The starting design is a 66-residue helical minibinder directed at holo-ACP synthase from Bacillaceae. Its second and third helices lie across a mostly helical surface of the target and an adjoining loop.

Target sequence: MNGIGIDLVDVERIKTLYERWGIRPLQMIFTQEELNLTKSKTQDFNWNSLAGRYALKEAIIKSLPNTQIFSLKDIEILRGHSKEPVINLKGKAADSFSHLQWRCSISHDKNLATAIAMNIGGSQ

Starting binder sequence: EEEEDELEEEIKQLPDPYFLDYLIKAFEIAEEQFEENGGEGSKEEFFERAEKAFEKGEEYRMKNLQ

Predicted starting complex, target first:
Amino acid sequence: MNGIGIDLVDVERIKTLYERWGIRPLQMIFTQEELNLTKSKTQDFNWNSLAGRYALKEAIIKSLPNTQIFSLKDIEILRGHSKEPVINLKGKAADSFSHLQWRCSISHDKNLATAIAMNIGGSQ
Amino acid sequence: EEEEDELEEEIKQLPDPYFLDYLIKAFEIAEEQFEENGGEGSKEEFFERAEKAFEKGEEYRMKNLQ
Repeated sequence: MNGIGIDLVDVERIKTLYERWGIRPLQMIFTQEELNLTKSKTQDFNWNSLAGRYALKEAIIKSLPNTQIFSLKDIEILRGHSKEPVINLKGKAADSFSHLQWRCSISHDKNLATAIAMNIGGSQ
Repeated sequence: EEEEDELEEEIKQLPDPYFLDYLIKAFEIAEEQFEENGGEGSKEEFFERAEKAFEKGEEYRMKNLQ
């Protein structure tokens, strides 16, 4: 159960979803709160931020056993008061994994976003 | 369903498929089908088709991840 996951995503691929098909594909990946958190005052999305959240969702899934099926939206990446990513599991993901403690990080360089996630299950 | 089987086979050929690859493919297939129908039907039908295809791809990937 003490798994680790890592992921790397091209930020432009996330942006292209919106450019080609509008908001609907983003709504299949992100909760409304995640979309709200990444919008500027001018209602433009911060694509680095969205891509980082996507990379972290992938990293979290890779760190888990593959015996459970849940939506990407069941892994919600919120923002803490120090701007750090905060993992909020919902729905079926919470039913199965709400007991895990997480360590994670997101980084960006140019047009790449990367994330790492580790469940540290030994917090007794 | 035969089209969804083809999607699954195409995804298996990728060295490291992501949910993003499933999402992109689902919307591309739905867009292609809309164009083959001469643009007939509602735009909402197109989106619903794409979303359903992605949900199946999402389930497939989670069942077969690693």

Binder Phe19, Leu20, Leu23 and Phe27 cover a largely hydrophobic patch that includes target Leu17, Trp21, Met28, Tyr54 and Leu72. Around them, acidic binder residues pair with target Arg13, Arg20 and Arg24. All structures and outcomes here are computed predictions, not measurements. Each step makes changes to the best binder so far, called the reference, and is compared with it.

Step 1 combines F27H, E51D and E59D. Binder Phe27 rests on target Trp21, Arg24 and Pro25, Glu51 meets target Arg24 and Met28, and Glu59 touches target Ile69. The predicted effect is to weaken binding greatly. No reliable pose emerges, perhaps because histidine is more polar and the aspartates have less reach.

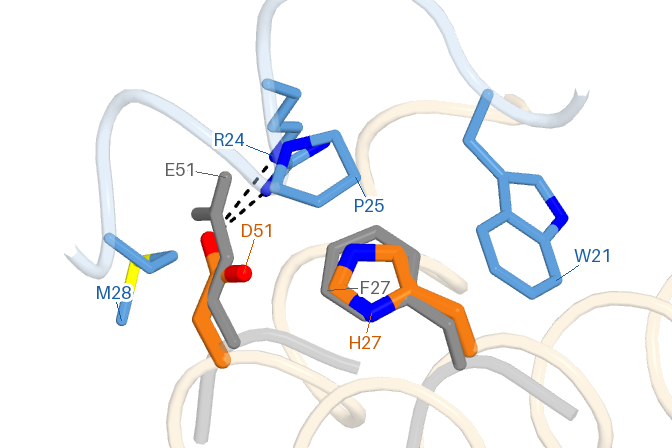
F27H and E51D beside target Trp21, Arg24, Pro25 and Met28, with old side chains gray, new ones orange and target residues blue. The close-ups each come from a single predicted structure, whose polar contacts are dashed; the description keeps to bonds found in a majority of the models.

Step 2 introduces D21W, F47D and Q66K. Binder Asp21 pairs with target Arg13, Phe47 leans on target Arg24, and Gln66 grazes target Asn66. These changes make for a much worse predicted binder. Its placement is uncertain, and trading a salt bridge for a bulky indole is one possible cause.

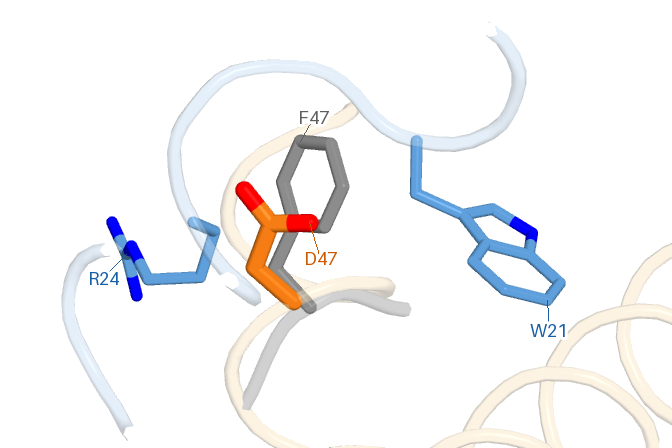
F47D beside target Trp21 and Arg24.

Step 3 tests L23I, F27V and E51Y. Binder Leu23 nestles among target Leu17, Pro25, Met28 and Ile29, while Phe27 and Glu51 share target Arg24. The computed outcome is a large loss. The new contacts cannot be assigned, but two β-branched residues may fit poorly and destabilize the second helix.

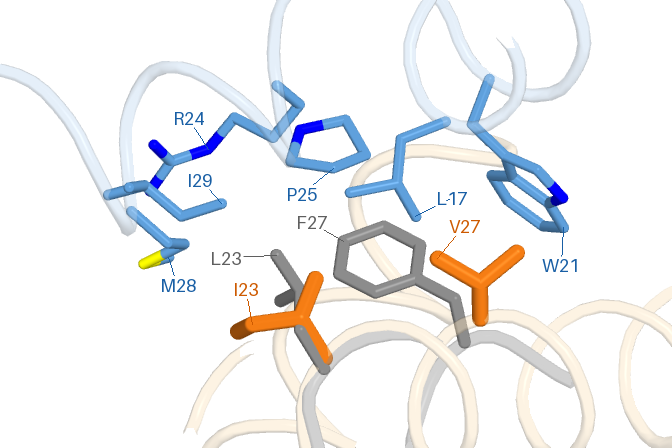
L23I and F27V among target Leu17, Trp21, Arg24, Pro25, Met28 and Ile29.

Step 4 makes L23G, I24T and N64L. Unlike the well-packed binder Leu23, Ile24 only brushes target Arg13, Leu17 and Trp21, as Asn64 does target Asn66. According to the prediction, the binder becomes far worse at holding the target. It has no dependable pose, plausibly because glycine leaves a cavity and loosens the helix.

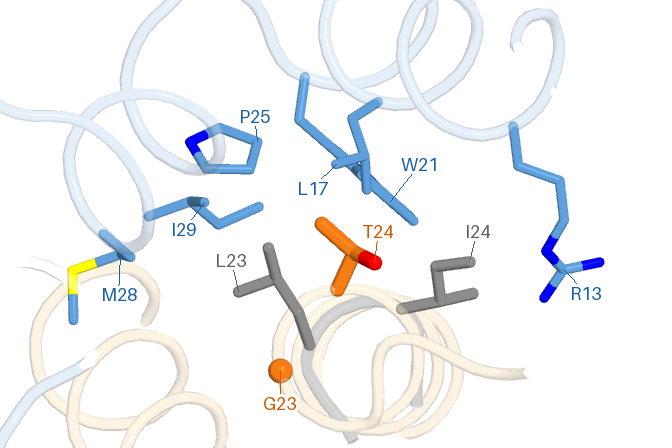
L23G and I24T, overlaid on the reference pose, near target Arg13, Leu17, Trp21, Pro25, Met28 and Ile29.

Step 5 applies F19Y, L20F and L65E. Binder Phe19 lies against target Glu58, Ile61 and Leu72, and Leu20 against target Arg13, Ile14, Leu17 and Tyr54. Binder Leu65 skims target Ile61 and Asn66. In short, predicted binding is much worse. The pose is unresolved, and the larger side chains at 19 and 20 may crowd their sites.

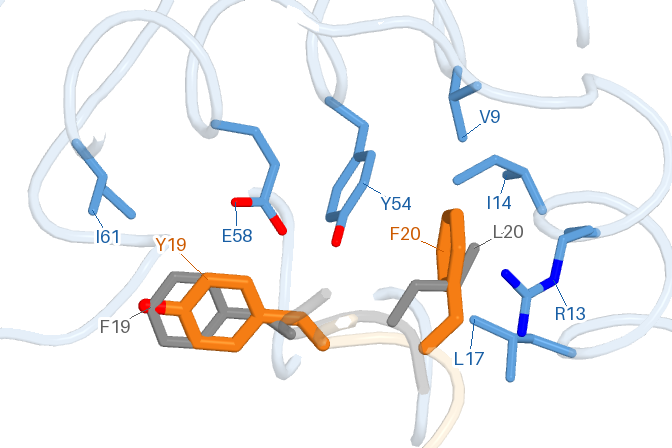
F19Y and L20F among target Arg13, Ile14, Leu17, Tyr54, Glu58 and Ile61.

Step 6 combines I24T, F27Q and M62L. Binder Ile24 and Phe27 both border target Trp21, and Met62 covers target Ile69 and Phe70. The modelled effect is to weaken binding sharply. No trustworthy pose results. Histidine, valine and glutamine at 27 have now all accompanied large losses, suggesting a need for the phenyl ring, although none was tested alone.

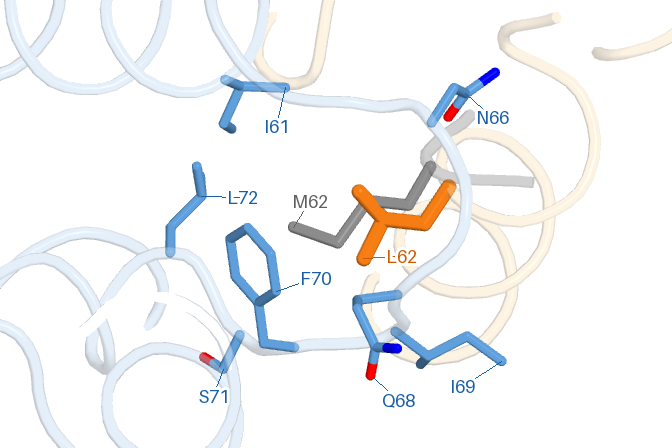
M62L near target Ile61, Ile69, Phe70 and Leu72.

Step 7 introduces F46H, F47L and E48Y. Binder Phe46 contacts target Trp21, while Phe47 and, marginally, Glu48 contact target Arg24. Together they make for a worse predicted binder. Leu47 and Tyr48 keep comparable contacts, but His46 leaves target Trp21, so lost aromatic packing may contribute. The backbone hydrogen bond from binder Phe19 to target Tyr54 also disappears.

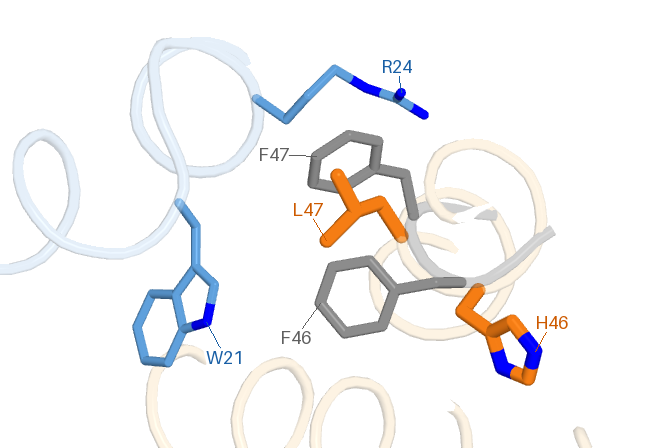
F46H and F47L beside target Trp21 and Arg24.

Step 8 tests D21K, E31N and F47H. Binder Asp21 and Glu31 form salt bridges with target Arg13 and Arg20, respectively, and Phe47 adjoins target Arg24. Relative to the reference, the computed outcome is a heavy loss. The binder cannot be placed reliably. Removing two acids and adding a lysine probably suits this arginine-rich surface poorly.

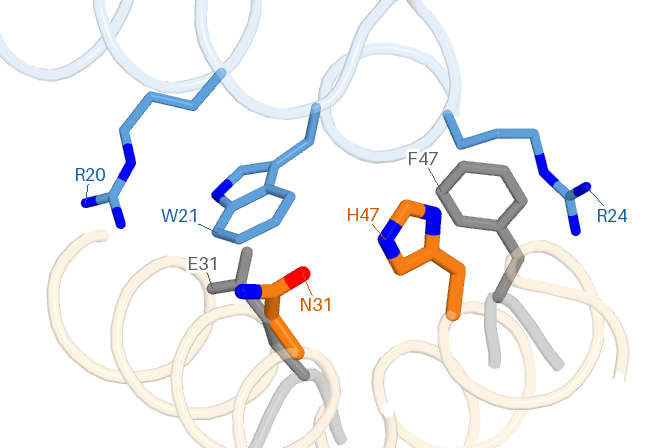
E31N and F47H near target Arg20, Trp21 and Arg24.

Step 9 makes E28D, F54D and L65V. Binder Glu28 engages target Arg20 and Trp21, Phe54 covers target Met28, and Leu65 is peripheral. The binder is predicted to hold the target far less well. Asp28 retains both partners, Val65 has none, and Asp54 stays on target Met28, where a charge against a hydrophobic side chain is likely costly. Binder Phe19 again loses its hydrogen bond to target Tyr54.

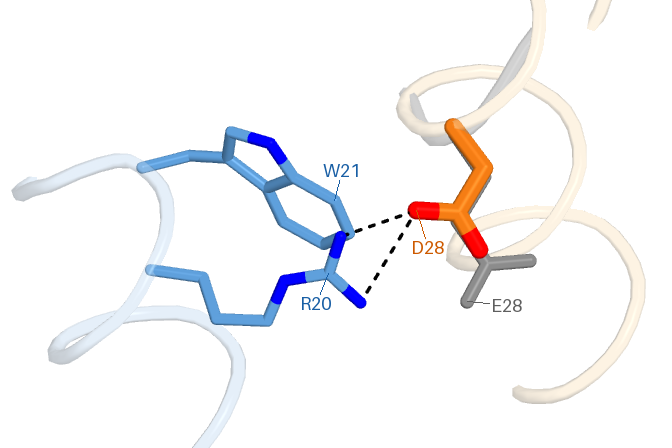
E28D beside target Arg20 and Trp21.

Step 10 applies Y18S, F47D and K63R. The original residues lie against target Glu58, Arg24 and Ile69, respectively. In a word, predicted binding is better, and all three changes enter the reference. Ser18 and Arg63 make only light contacts, Asp47 remains against target Arg24, and binder Phe19 and Phe27 gain packing with target Tyr54 and Met28, respectively. An acid beside arginine may help, as may a smaller neighbour for Phe19. F47D alone therefore seems unlikely to explain step 2.

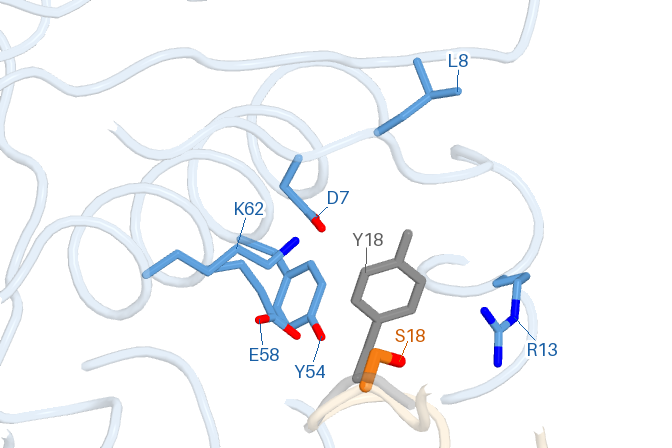
Y18S near target Asp7, Leu8, Arg13, Tyr54, Glu58 and Lys62.

Step 11 combines L20N, D21L and L23Y. Both binder leucines touch target Leu17, and Asp21 pairs with target Arg13. The expected effect is to weaken binding severely. No clear pose is found, possibly because polar groups enter the hydrophobic patch while a salt bridge is removed.

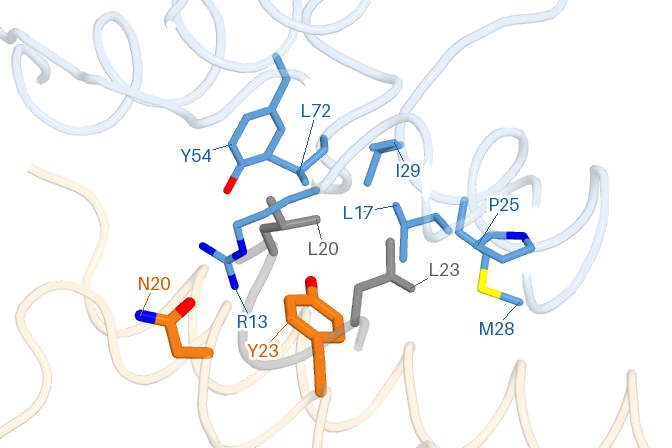
L20N and L23Y, overlaid on the reference pose, near target Arg13, Leu17, Met28, Ile29 and Tyr54.

Step 12 introduces E28Q, E44Q and R61H. The old residues form salt bridges with target Arg20, Arg24 and Glu58, respectively, and binder Arg61 also sits near the like-charged target Lys62. The prediction is an essentially unchanged binder, so the reference stands. All three bridges vanish, though Gln28 still touches target Trp21. They may be dispensable, or relief of repulsion may offset their loss.

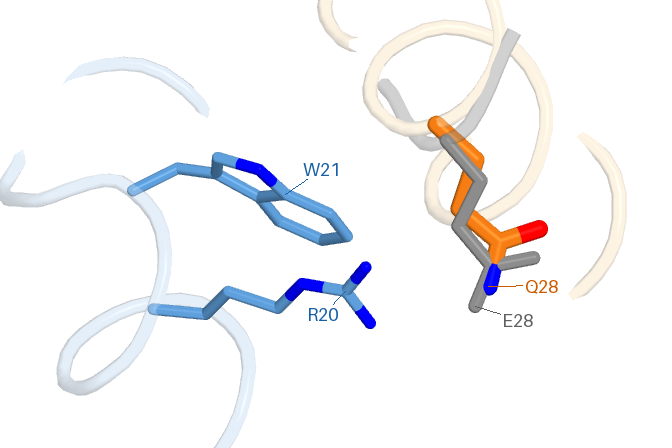
E28Q beside target Arg20 and Trp21.

Step 13 tests D16L, F19P and K43Q. Binder Asp16 has no stable partner, Lys43 grazes target Trp21, and the Phe19 backbone hydrogen-bonds to target Tyr54 and Glu58. The modelled outcome is a large loss. Pro19 keeps some packing but neither hydrogen bond, and binder Leu20 loses its own to target Tyr54. Proline's lack of an amide hydrogen is a likely cause.

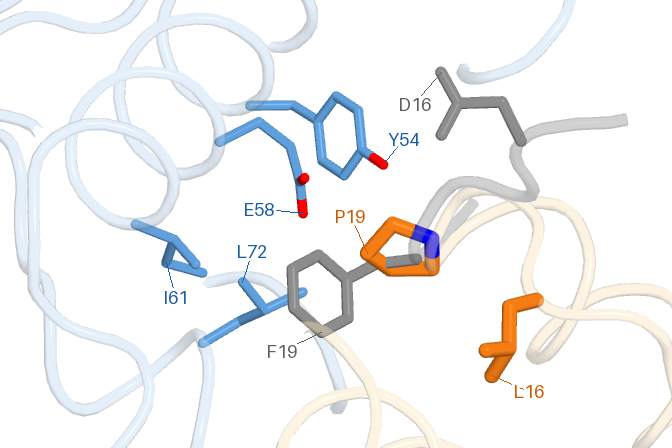
F19P and D16L with target Tyr54, Glu58, Ile61 and Leu72.

Step 14 makes L23N, F27Q and F54D, replacing three residues that converge on target Met28. According to the prediction, the binder holds the target far more poorly. Its position is uncertain, probably because polar side chains cannot replace this hydrophobic cluster.

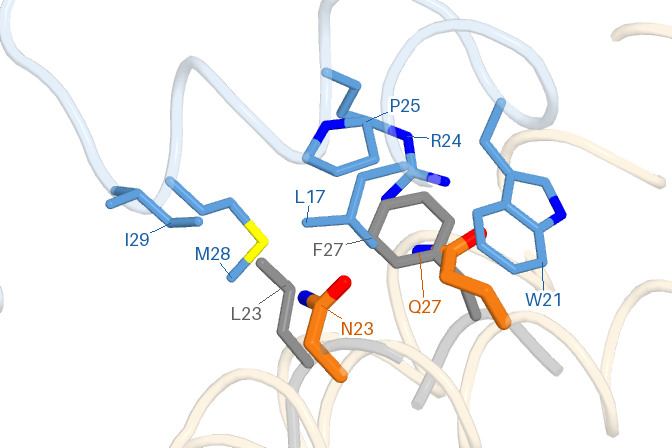
L23N and F27Q among target Leu17, Trp21, Arg24, Pro25, Met28 and Ile29.

Step 15 applies I29L, E51Q and R61K. Binder Ile29 has no stable target contact, Glu51 pairs with target Arg24, and Arg61 lies near target Glu58 and Lys62. In sum, predicted binding is better, and this variant becomes the reference. Gln51 hydrogen-bonds to target Arg24 and still touches Met28, while Leu29 and Lys61 have no steady partners. Binder Glu31 gains a hydrogen bond and packing with target Trp21, and Phe54 reaches target Ile29. Closer packing and reduced repulsion may both contribute, but no change is isolated.

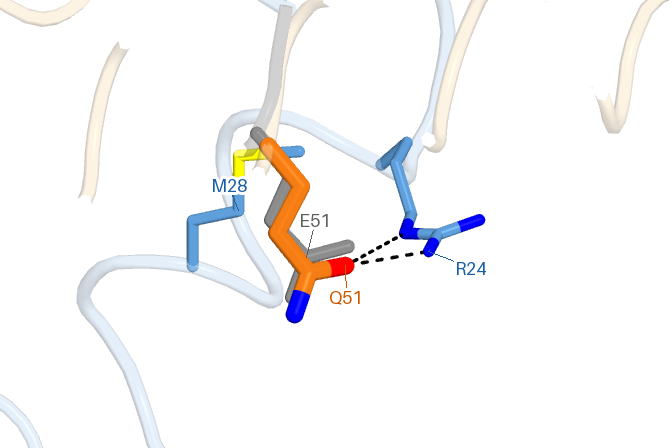
E51Q beside target Arg24 and Met28.

Step 16 combines P17E, G41L and M62L. Binder Pro17 and Gly41 are loop residues without stable target contacts, while Met62 covers target Ile61, Ile69 and Phe70. The predicted effect is to weaken binding greatly. Leu62 misses target Ile61, and binder Asp47 loses a salt bridge to target Arg24. The new loop residues gain no contacts, so any effect of theirs is presumably conformational.

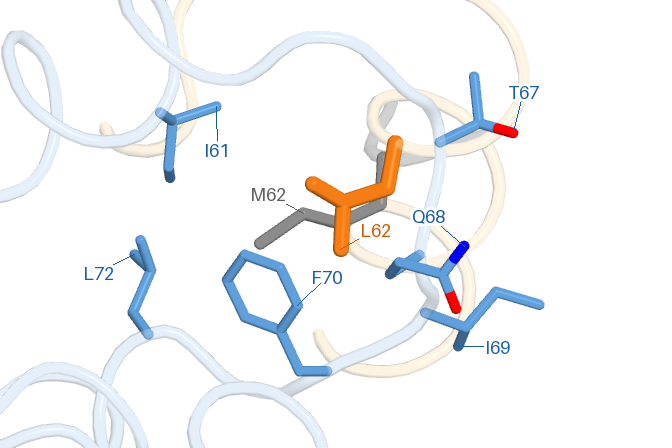
M62L near target Ile61, Ile69, Phe70 and Leu72.

The best design overall comes from step 15 and carries Y18S, I29L, F47D, E51Q, R61K and K63R. Its interface is modelled with confidence, and it is predicted to bind better than the start.

Final binder sequence: EEEEDELEEEIKQLPDPSFLDYLIKAFELAEEQFEENGGEGSKEEFDERAQKAFEKGEEYKMRNLQ

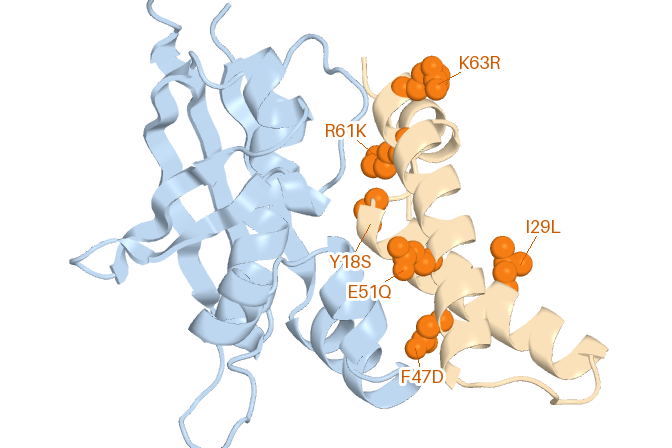
The final complex, with the target pale blue, the binder pale orange and side chains that differ from the start as orange spheres.

Because changes came in groups, preferences at single positions are inferences. The predictions favor a hydrophobic core of binder Phe19, Leu20, Leu23, Phe27 and Phe54, with the backbone at 19 and 20 hydrogen-bonded to target Tyr54. They also favor keeping Phe46 against target Trp21 and Met62 against target Ile61, Ile69 and Phe70. At the rim, the preferred pattern is acids at binder 21, 31 and 47, facing target Arg13, Arg20 and Arg24. A small residue at binder 18 and a neutral amide at 51 are compatible with improvement, and the salt bridges from 28, 44 and 61 appear optional. The predictions disfavor polar or differently shaped side chains in the core, proline at 19, positive charge facing the target arginines and, less certainly, replacement of binder Pro17 and Gly41.